# Substitutions in an antibody Fv directed at a clostridial protein

The target was the dinitrogenase iron-molybdenum cofactor biosynthesis domain-containing protein from Clostridia.

Target sequence, possibly a single domain: MGCIAVKVAIAKWENSISPLFDVSRELLVAEVERGQAITRRLVRFVEGDWFSRIEQVVNQGVETLICGGISDFYYRHLLARGIRVIPWVTGEVEEVLQAFGQNELSGKKFAMPGSGRWRRRCRGGW

Starting Fv, with heavy (HC) and light (LC) chains each numbered sequentially: VH: QVQLVQSGAEVKKPGSSVKVSCKASGYTFTSHDINWVRQAPGQGLEWMGWIVPFSGSTYYNPKFKGRVTITADKSTSTAYMELSSLRSEDTAVYYCAREGEDFGLGYWGQGTTVTVSS VL: DIVMTQSPDSLAVSLGERATINCRSSQSLLLISGGSSLEWYQQKPGQPPKLLIYKASTRASGVPDRFSGSGSGTDFTLTISSLQAEDVAVYYCFHGLKAPFTFGGGTKVEIK

All structures and binding outcomes described here were computed rather than measured.

## Step 1. HC Y59Q + LC I32E

HC Y59Q + LC I32E greatly underperformed the starting baseline in silico. LC Ile32, in CDR-L1, had rested against a hydrophobic patch of target Ile70, Tyr75, Pro87, Trp88 and Trp118, while HC Tyr59, in CDR-H2, lay against target Arg81. The variant could not be placed reliably on the target. Burying a carboxylate among nonpolar side chains was a plausible cause, although the loss of the tyrosine ring may also have mattered.

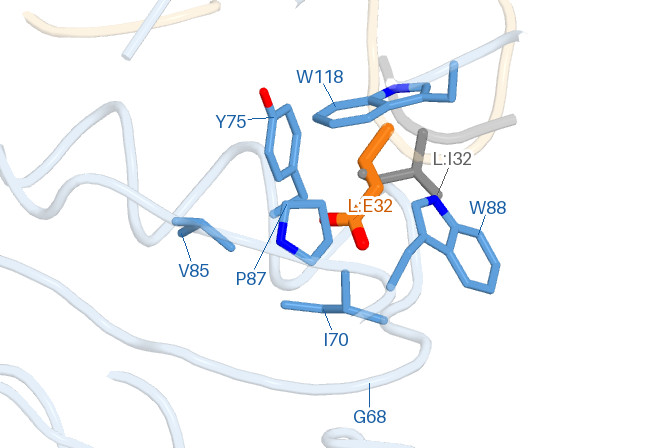
LC I32E overlaid on the baseline pose, with the old side chain in gray, the new one in orange, and target residues including Ile70, Tyr75 and Trp88 in blue. Only one of the repeated predictions is pictured each time, with dashes for its possible hydrogen bonds; the description keeps to bonds found in a majority of the models.

## Step 2. LC I32P

LC I32P roughly matched the baseline in silico and was not retained. Proline stayed against target Ile70, Tyr75 and Trp88 but no longer packed against Pro87 or Trp118. The backbone hydrogen bond to target Asp72 gave way to packing, consistent with proline's lack of an amide hydrogen. Added packing of LC Lys55 against target Asp72, and of LC Leu97 against target Tyr75, may have offset these losses.

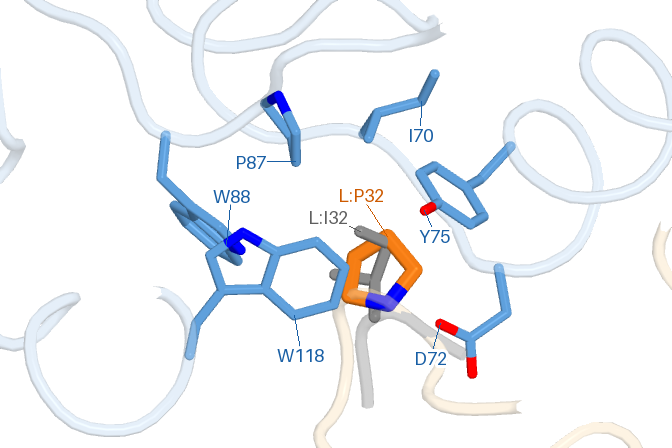
LC I32P with target Ile70, Asp72, Tyr75 and Trp88.

## Step 3. HC S31F

With HC S31F, the design underperformed the baseline by a wide computed margin. HC Ser31, in CDR-H1, had only grazed target Asp49 and Phe51, yet its replacement left no dependable model of the complex. A bulky ring may not have fitted there, but such sparse contacts did not explain the size of the drop.

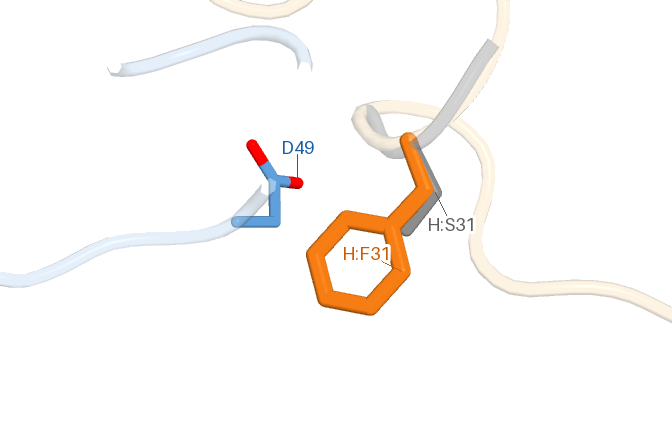
HC S31F overlaid on the baseline pose, with target Asp49.

## Step 4. LC I32P + LC K98V

LC I32P + LC K98V outperformed the starting design in silico and became the baseline. LC Pro32 again occupied the hydrophobic patch. In CDR-L3, LC Lys98 had made only glancing contact with target Leu79 and Ala80, whereas valine packed against Leu79. Elsewhere, HC Phe54 gained contact with target Phe51, and LC Leu31 with target Tyr75.

Because proline alone had been neutral, the gain pointed to valine, at least in this combination. A compact nonpolar side chain probably suited the target leucine better than a flexible, charged one.

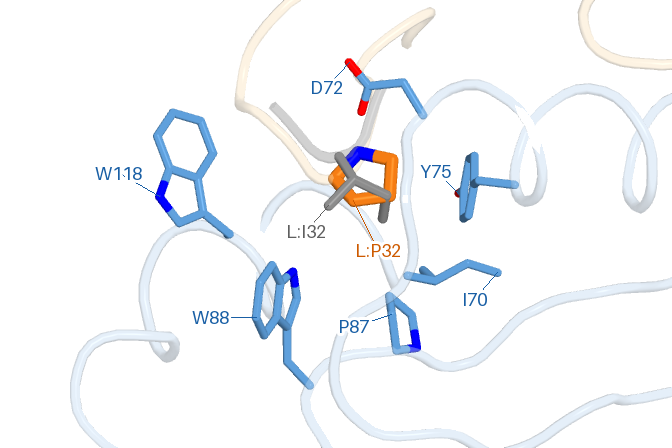
LC I32P among target Ile70, Tyr75, Pro87, Trp88 and Trp118.

## Step 5. HC F103H

HC F103H severely underperformed the new baseline in silico. The CDR-H3 phenylalanine had packed against target Asp72, Phe73 and Arg76, but histidine merely brushed Arg76. Other losses included a salt bridge between HC Asp33 and target Arg81, and contact between LC Pro32 and target Trp88. The smaller, more polar ring probably covered this helical surface poorly, and new packing elsewhere did not compensate.

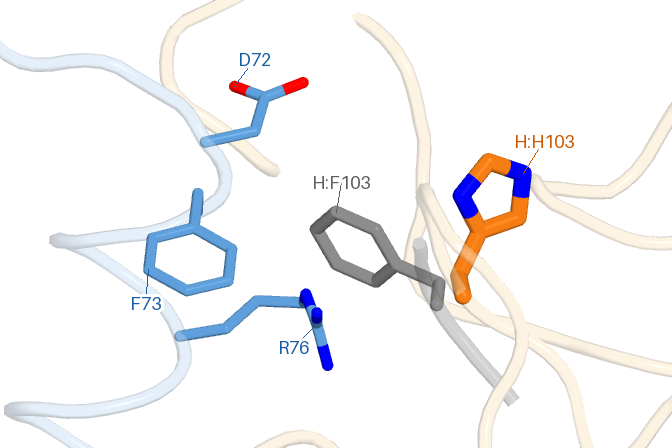
HC F103H with target Asp72, Phe73 and Arg76.

## Step 6. LC L97E

Predicted binding was essentially unchanged by LC L97E, which was not kept. The CDR-L3 leucine had contacted target Tyr75, Arg76 and Leu79, and glutamate preserved only the last of these. The backbone-to-backbone hydrogen bond with target Ala80 survived, suggesting that this position relied more on its main chain than on its side chain.

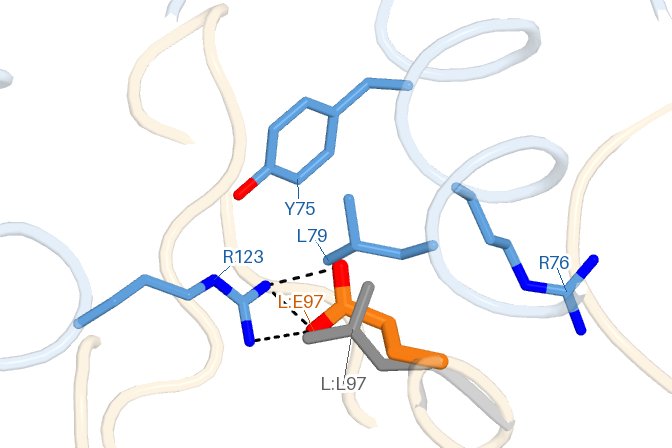
LC L97E with target Tyr75, Arg76, Leu79 and Arg123.

## Step 7. HC F54R + LC S37G

The pair HC F54R + LC S37G outperformed the baseline in silico, and both substitutions were carried forward. HC Phe54, in CDR-H2, had lain against target Phe51, Ser52 and Glu55. Arginine still packed against target Phe51 and added a salt bridge to target Asp49. In CDR-L1, LC Ser37 had scarcely reached target Arg76, and glycine made no persistent contact.

The gain came despite the loss of hydrogen bonds to target Glu55 and Arg76 and of packing against target Phe73. The new charge pair offered a likely explanation, but its effect was not separated from that of the glycine.

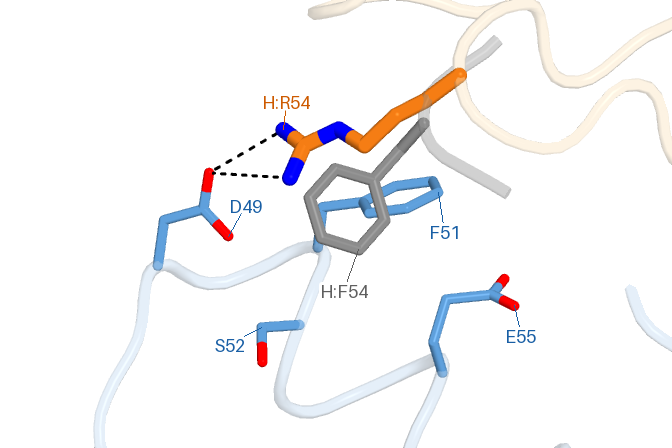
HC F54R with target Asp49, Phe51, Ser52 and Glu55.

## Step 8. HC R54I + LC P32A

In silico, HC R54I + LC P32A heavily underperformed the baseline. Isoleucine could not form the salt bridge to target Asp49 and only skimmed target Phe51. Alanine made backbone hydrogen bonds to target Asp72 and Trp88 and stayed against Tyr75, but lost the packing against Ile70, Asp72 and Trp118. The missing charge, the thinner coverage of the hydrophobic patch, or both could have been responsible.

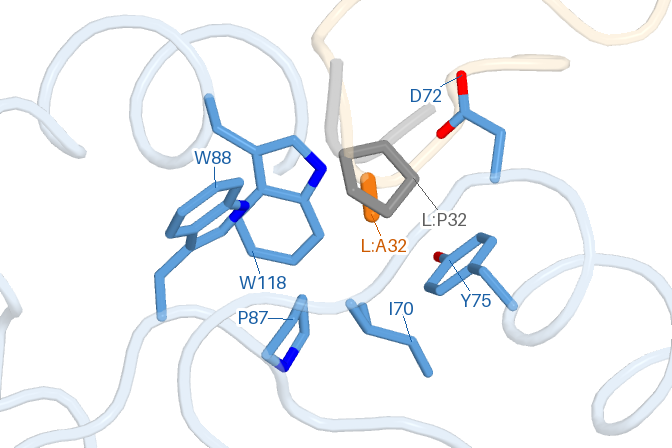
LC P32A with target Ile70, Asp72, Tyr75, Trp88 and Trp118.

## Step 9. HC E99Y + LC G34Y

The variant carrying HC E99Y + LC G34Y greatly underperformed the baseline in silico. HC Glu99, in CDR-H3, had formed a salt bridge with target Arg76, while LC Gly34, in CDR-L1, had no lasting target contact. No reliable binding arrangement emerged. Either tyrosine might have crowded its surroundings, and replacing glycine might also have restricted the loop's shape.

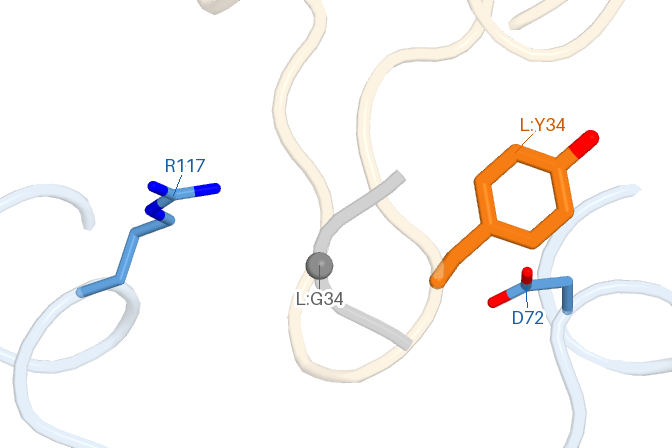
LC G34Y overlaid on the baseline pose, with target Asp72 and Arg117.

## Step 10. LC L30R + LC L97M

LC L30R + LC L97M performed on a par with the baseline in silico and was set aside. LC Arg30, in CDR-L1, packed against target Arg121 as leucine had, but brought like charges together and lost contact with target Trp118. LC Met97 packed against target Leu79 instead of Arg76 and kept the backbone bond to Ala80. Hydrogen bonds regained from HC Glu99 to target His77, and from LC Gly96 to target Arg76, may have balanced any repulsion.

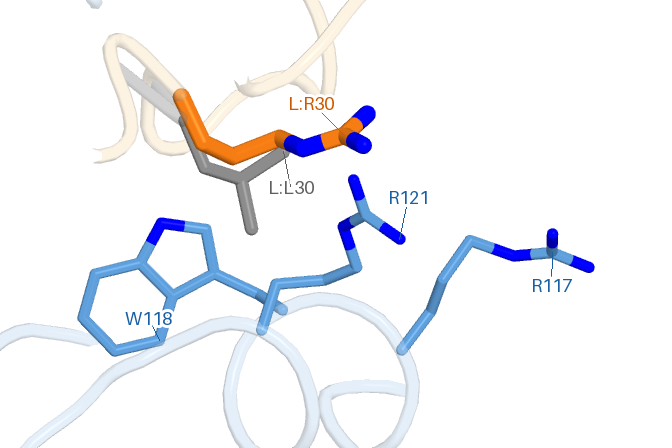
LC L30R with target Arg117, Trp118 and Arg121.

## Step 11. HC V52Y + HC Y59F

Two CDR-H2 substitutions, HC V52Y + HC Y59F, together underperformed the baseline in silico. HC Tyr52 kept valine's contact with target Phe51 and also reached target Trp50, while HC Phe59 remained against target Arg81. LC Ser72 gained a hydrogen bond to target Arg121, but HC Trp50 lost its packing against target Ala80. The larger residue at HC position 52 may have shifted the fit, though a cost from removing the HC Tyr59 hydroxyl could not be excluded.

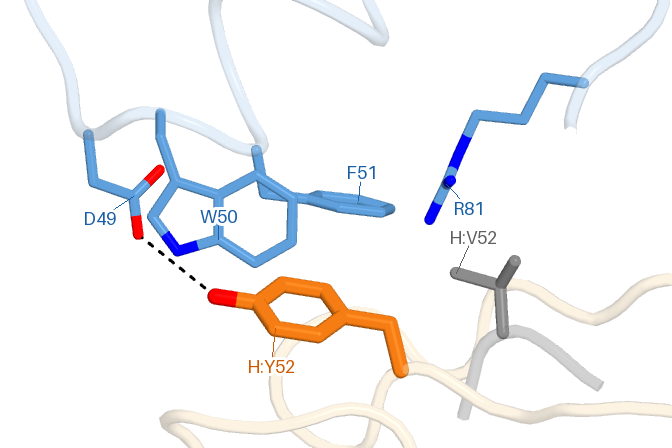
HC V52Y with target Asp49, Trp50, Phe51 and Arg81.

## Step 12. HC W50F

HC W50F outperformed the baseline in silico and was adopted. At this CDR-H2 position, phenylalanine packed against target Ala80 and Arg81 just as tryptophan had, and HC Glu99 gained a hydrogen bond to target His77. The smaller ring may have let the helix sit more comfortably. The hydrogen bond alone was an uncertain explanation, since it had also appeared in step 10 without a net gain.

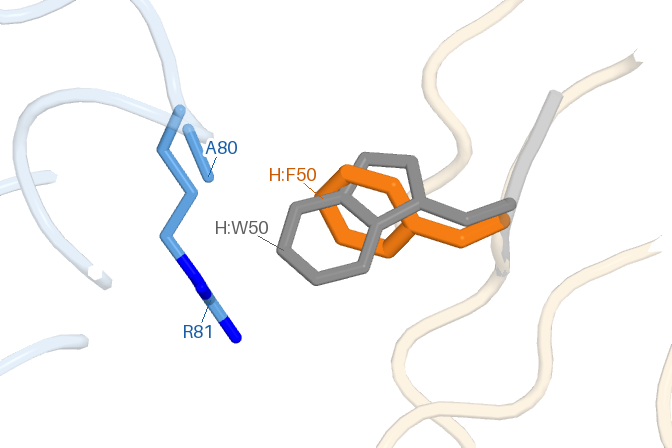
HC W50F with target Ala80 and Arg81.

## Step 13. LC L30Y + LC P32L

LC L30Y + LC P32L underperformed the updated baseline by a large margin in silico. LC Tyr30 lost the packing against target Arg121 and made only marginal contact with target Tyr75. LC Leu32 contacted target Tyr75, Pro87 and Trp88 but not Ile70, and its backbone hydrogen bond went to Asp72 instead of Trp88. Neighbouring LC Leu31 also lost its packing against target Tyr75. The two larger side chains may have reseated CDR-L1, although neither was tested alone.

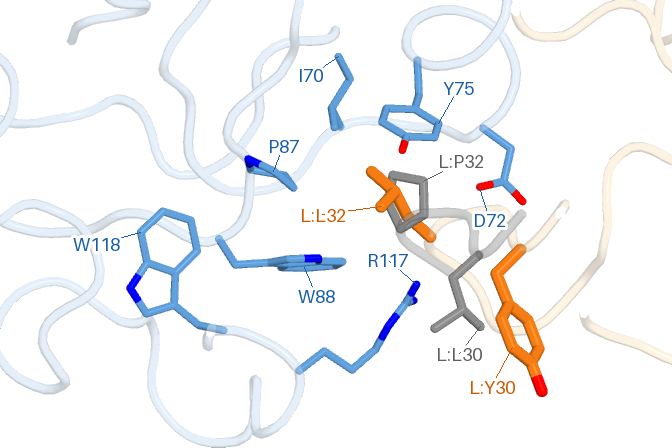
LC L30Y + LC P32L with target Ile70, Asp72, Tyr75, Pro87 and Trp88.

## Step 14. HC E99L + LC V98I

HC E99L + LC V98I was comparable to the baseline in silico and was not adopted. HC Leu99 gave up the salt bridge to target Arg76 and the hydrogen bond to target His77, touching both only lightly. LC Ile98 preserved the packing against target Leu79, and LC Gly96 regained its backbone bond to target Arg76. The glutamate's polar contacts thus appeared dispensable, unless the other changes masked their loss.

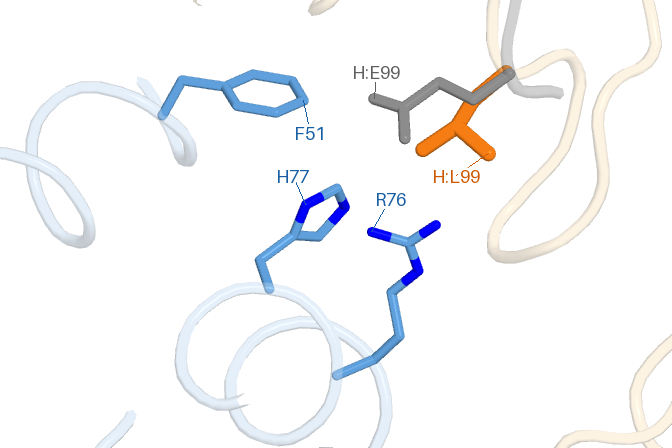
HC E99L with target Phe51, Arg76 and His77.

## Final design and predicted preferences

The best design combined HC W50F + HC F54R + LC I32P + LC S37G + LC K98V. It far outperformed the starting Fv in silico, and its interface was modelled with confidence.

Final sequence: VH: QVQLVQSGAEVKKPGSSVKVSCKASGYTFTSHDINWVRQAPGQGLEWMGFIVPRSGSTYYNPKFKGRVTITADKSTSTAYMELSSLRSEDTAVYYCAREGEDFGLGYWGQGTTVTVSS VL: DIVMTQSPDSLAVSLGERATINCRSSQSLLLPSGGSGLEWYQQKPGQPPKLLIYKASTRASGVPDRFSGSGSGTDFTLTISSLQAEDVAVYYCFHGLVAPFTFGGGTKVEIK

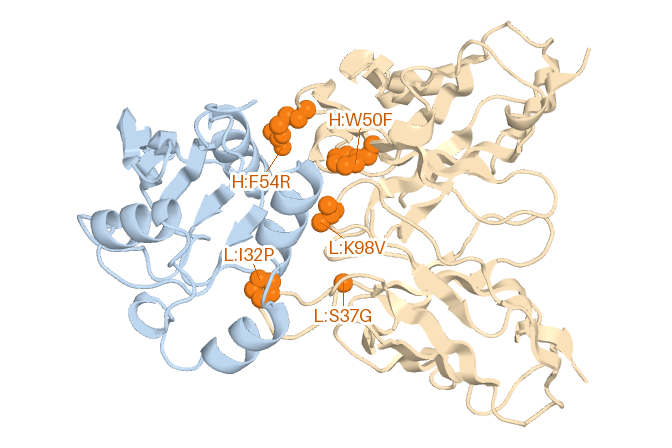
The final complex, with the target in pale blue, the binder in pale orange, and side chains that differ from the start as orange spheres.

Along the target helix containing Asp72 to Arg81, the predictions favored phenylalanine at HC 103 and HC 50 and a branched nonpolar residue at LC 98. On the target's Ile70 and Tyr75 patch, they favored proline or isoleucine at LC 32. Polar contacts surrounded this packing: HC Arg54 paired with target Asp49, HC Asp33 with target Arg81, and LC Ser33 and LC Lys55 with target Asp72. Of these, only HC 54 was varied, and the best designs carried arginine there. LC 97 tolerated different side chains while keeping its backbone bond, and HC 99 did not strictly require a charge.

The predictions most directly disfavored histidine at HC 103 and phenylalanine at HC 31. On the weaker evidence of paired substitutions, they also argued against glutamate, alanine or leucine at LC 32, isoleucine at HC 54, replacing HC Tyr59, and introducing a bulky tyrosine at HC 52, HC 99, LC 30 or LC 34.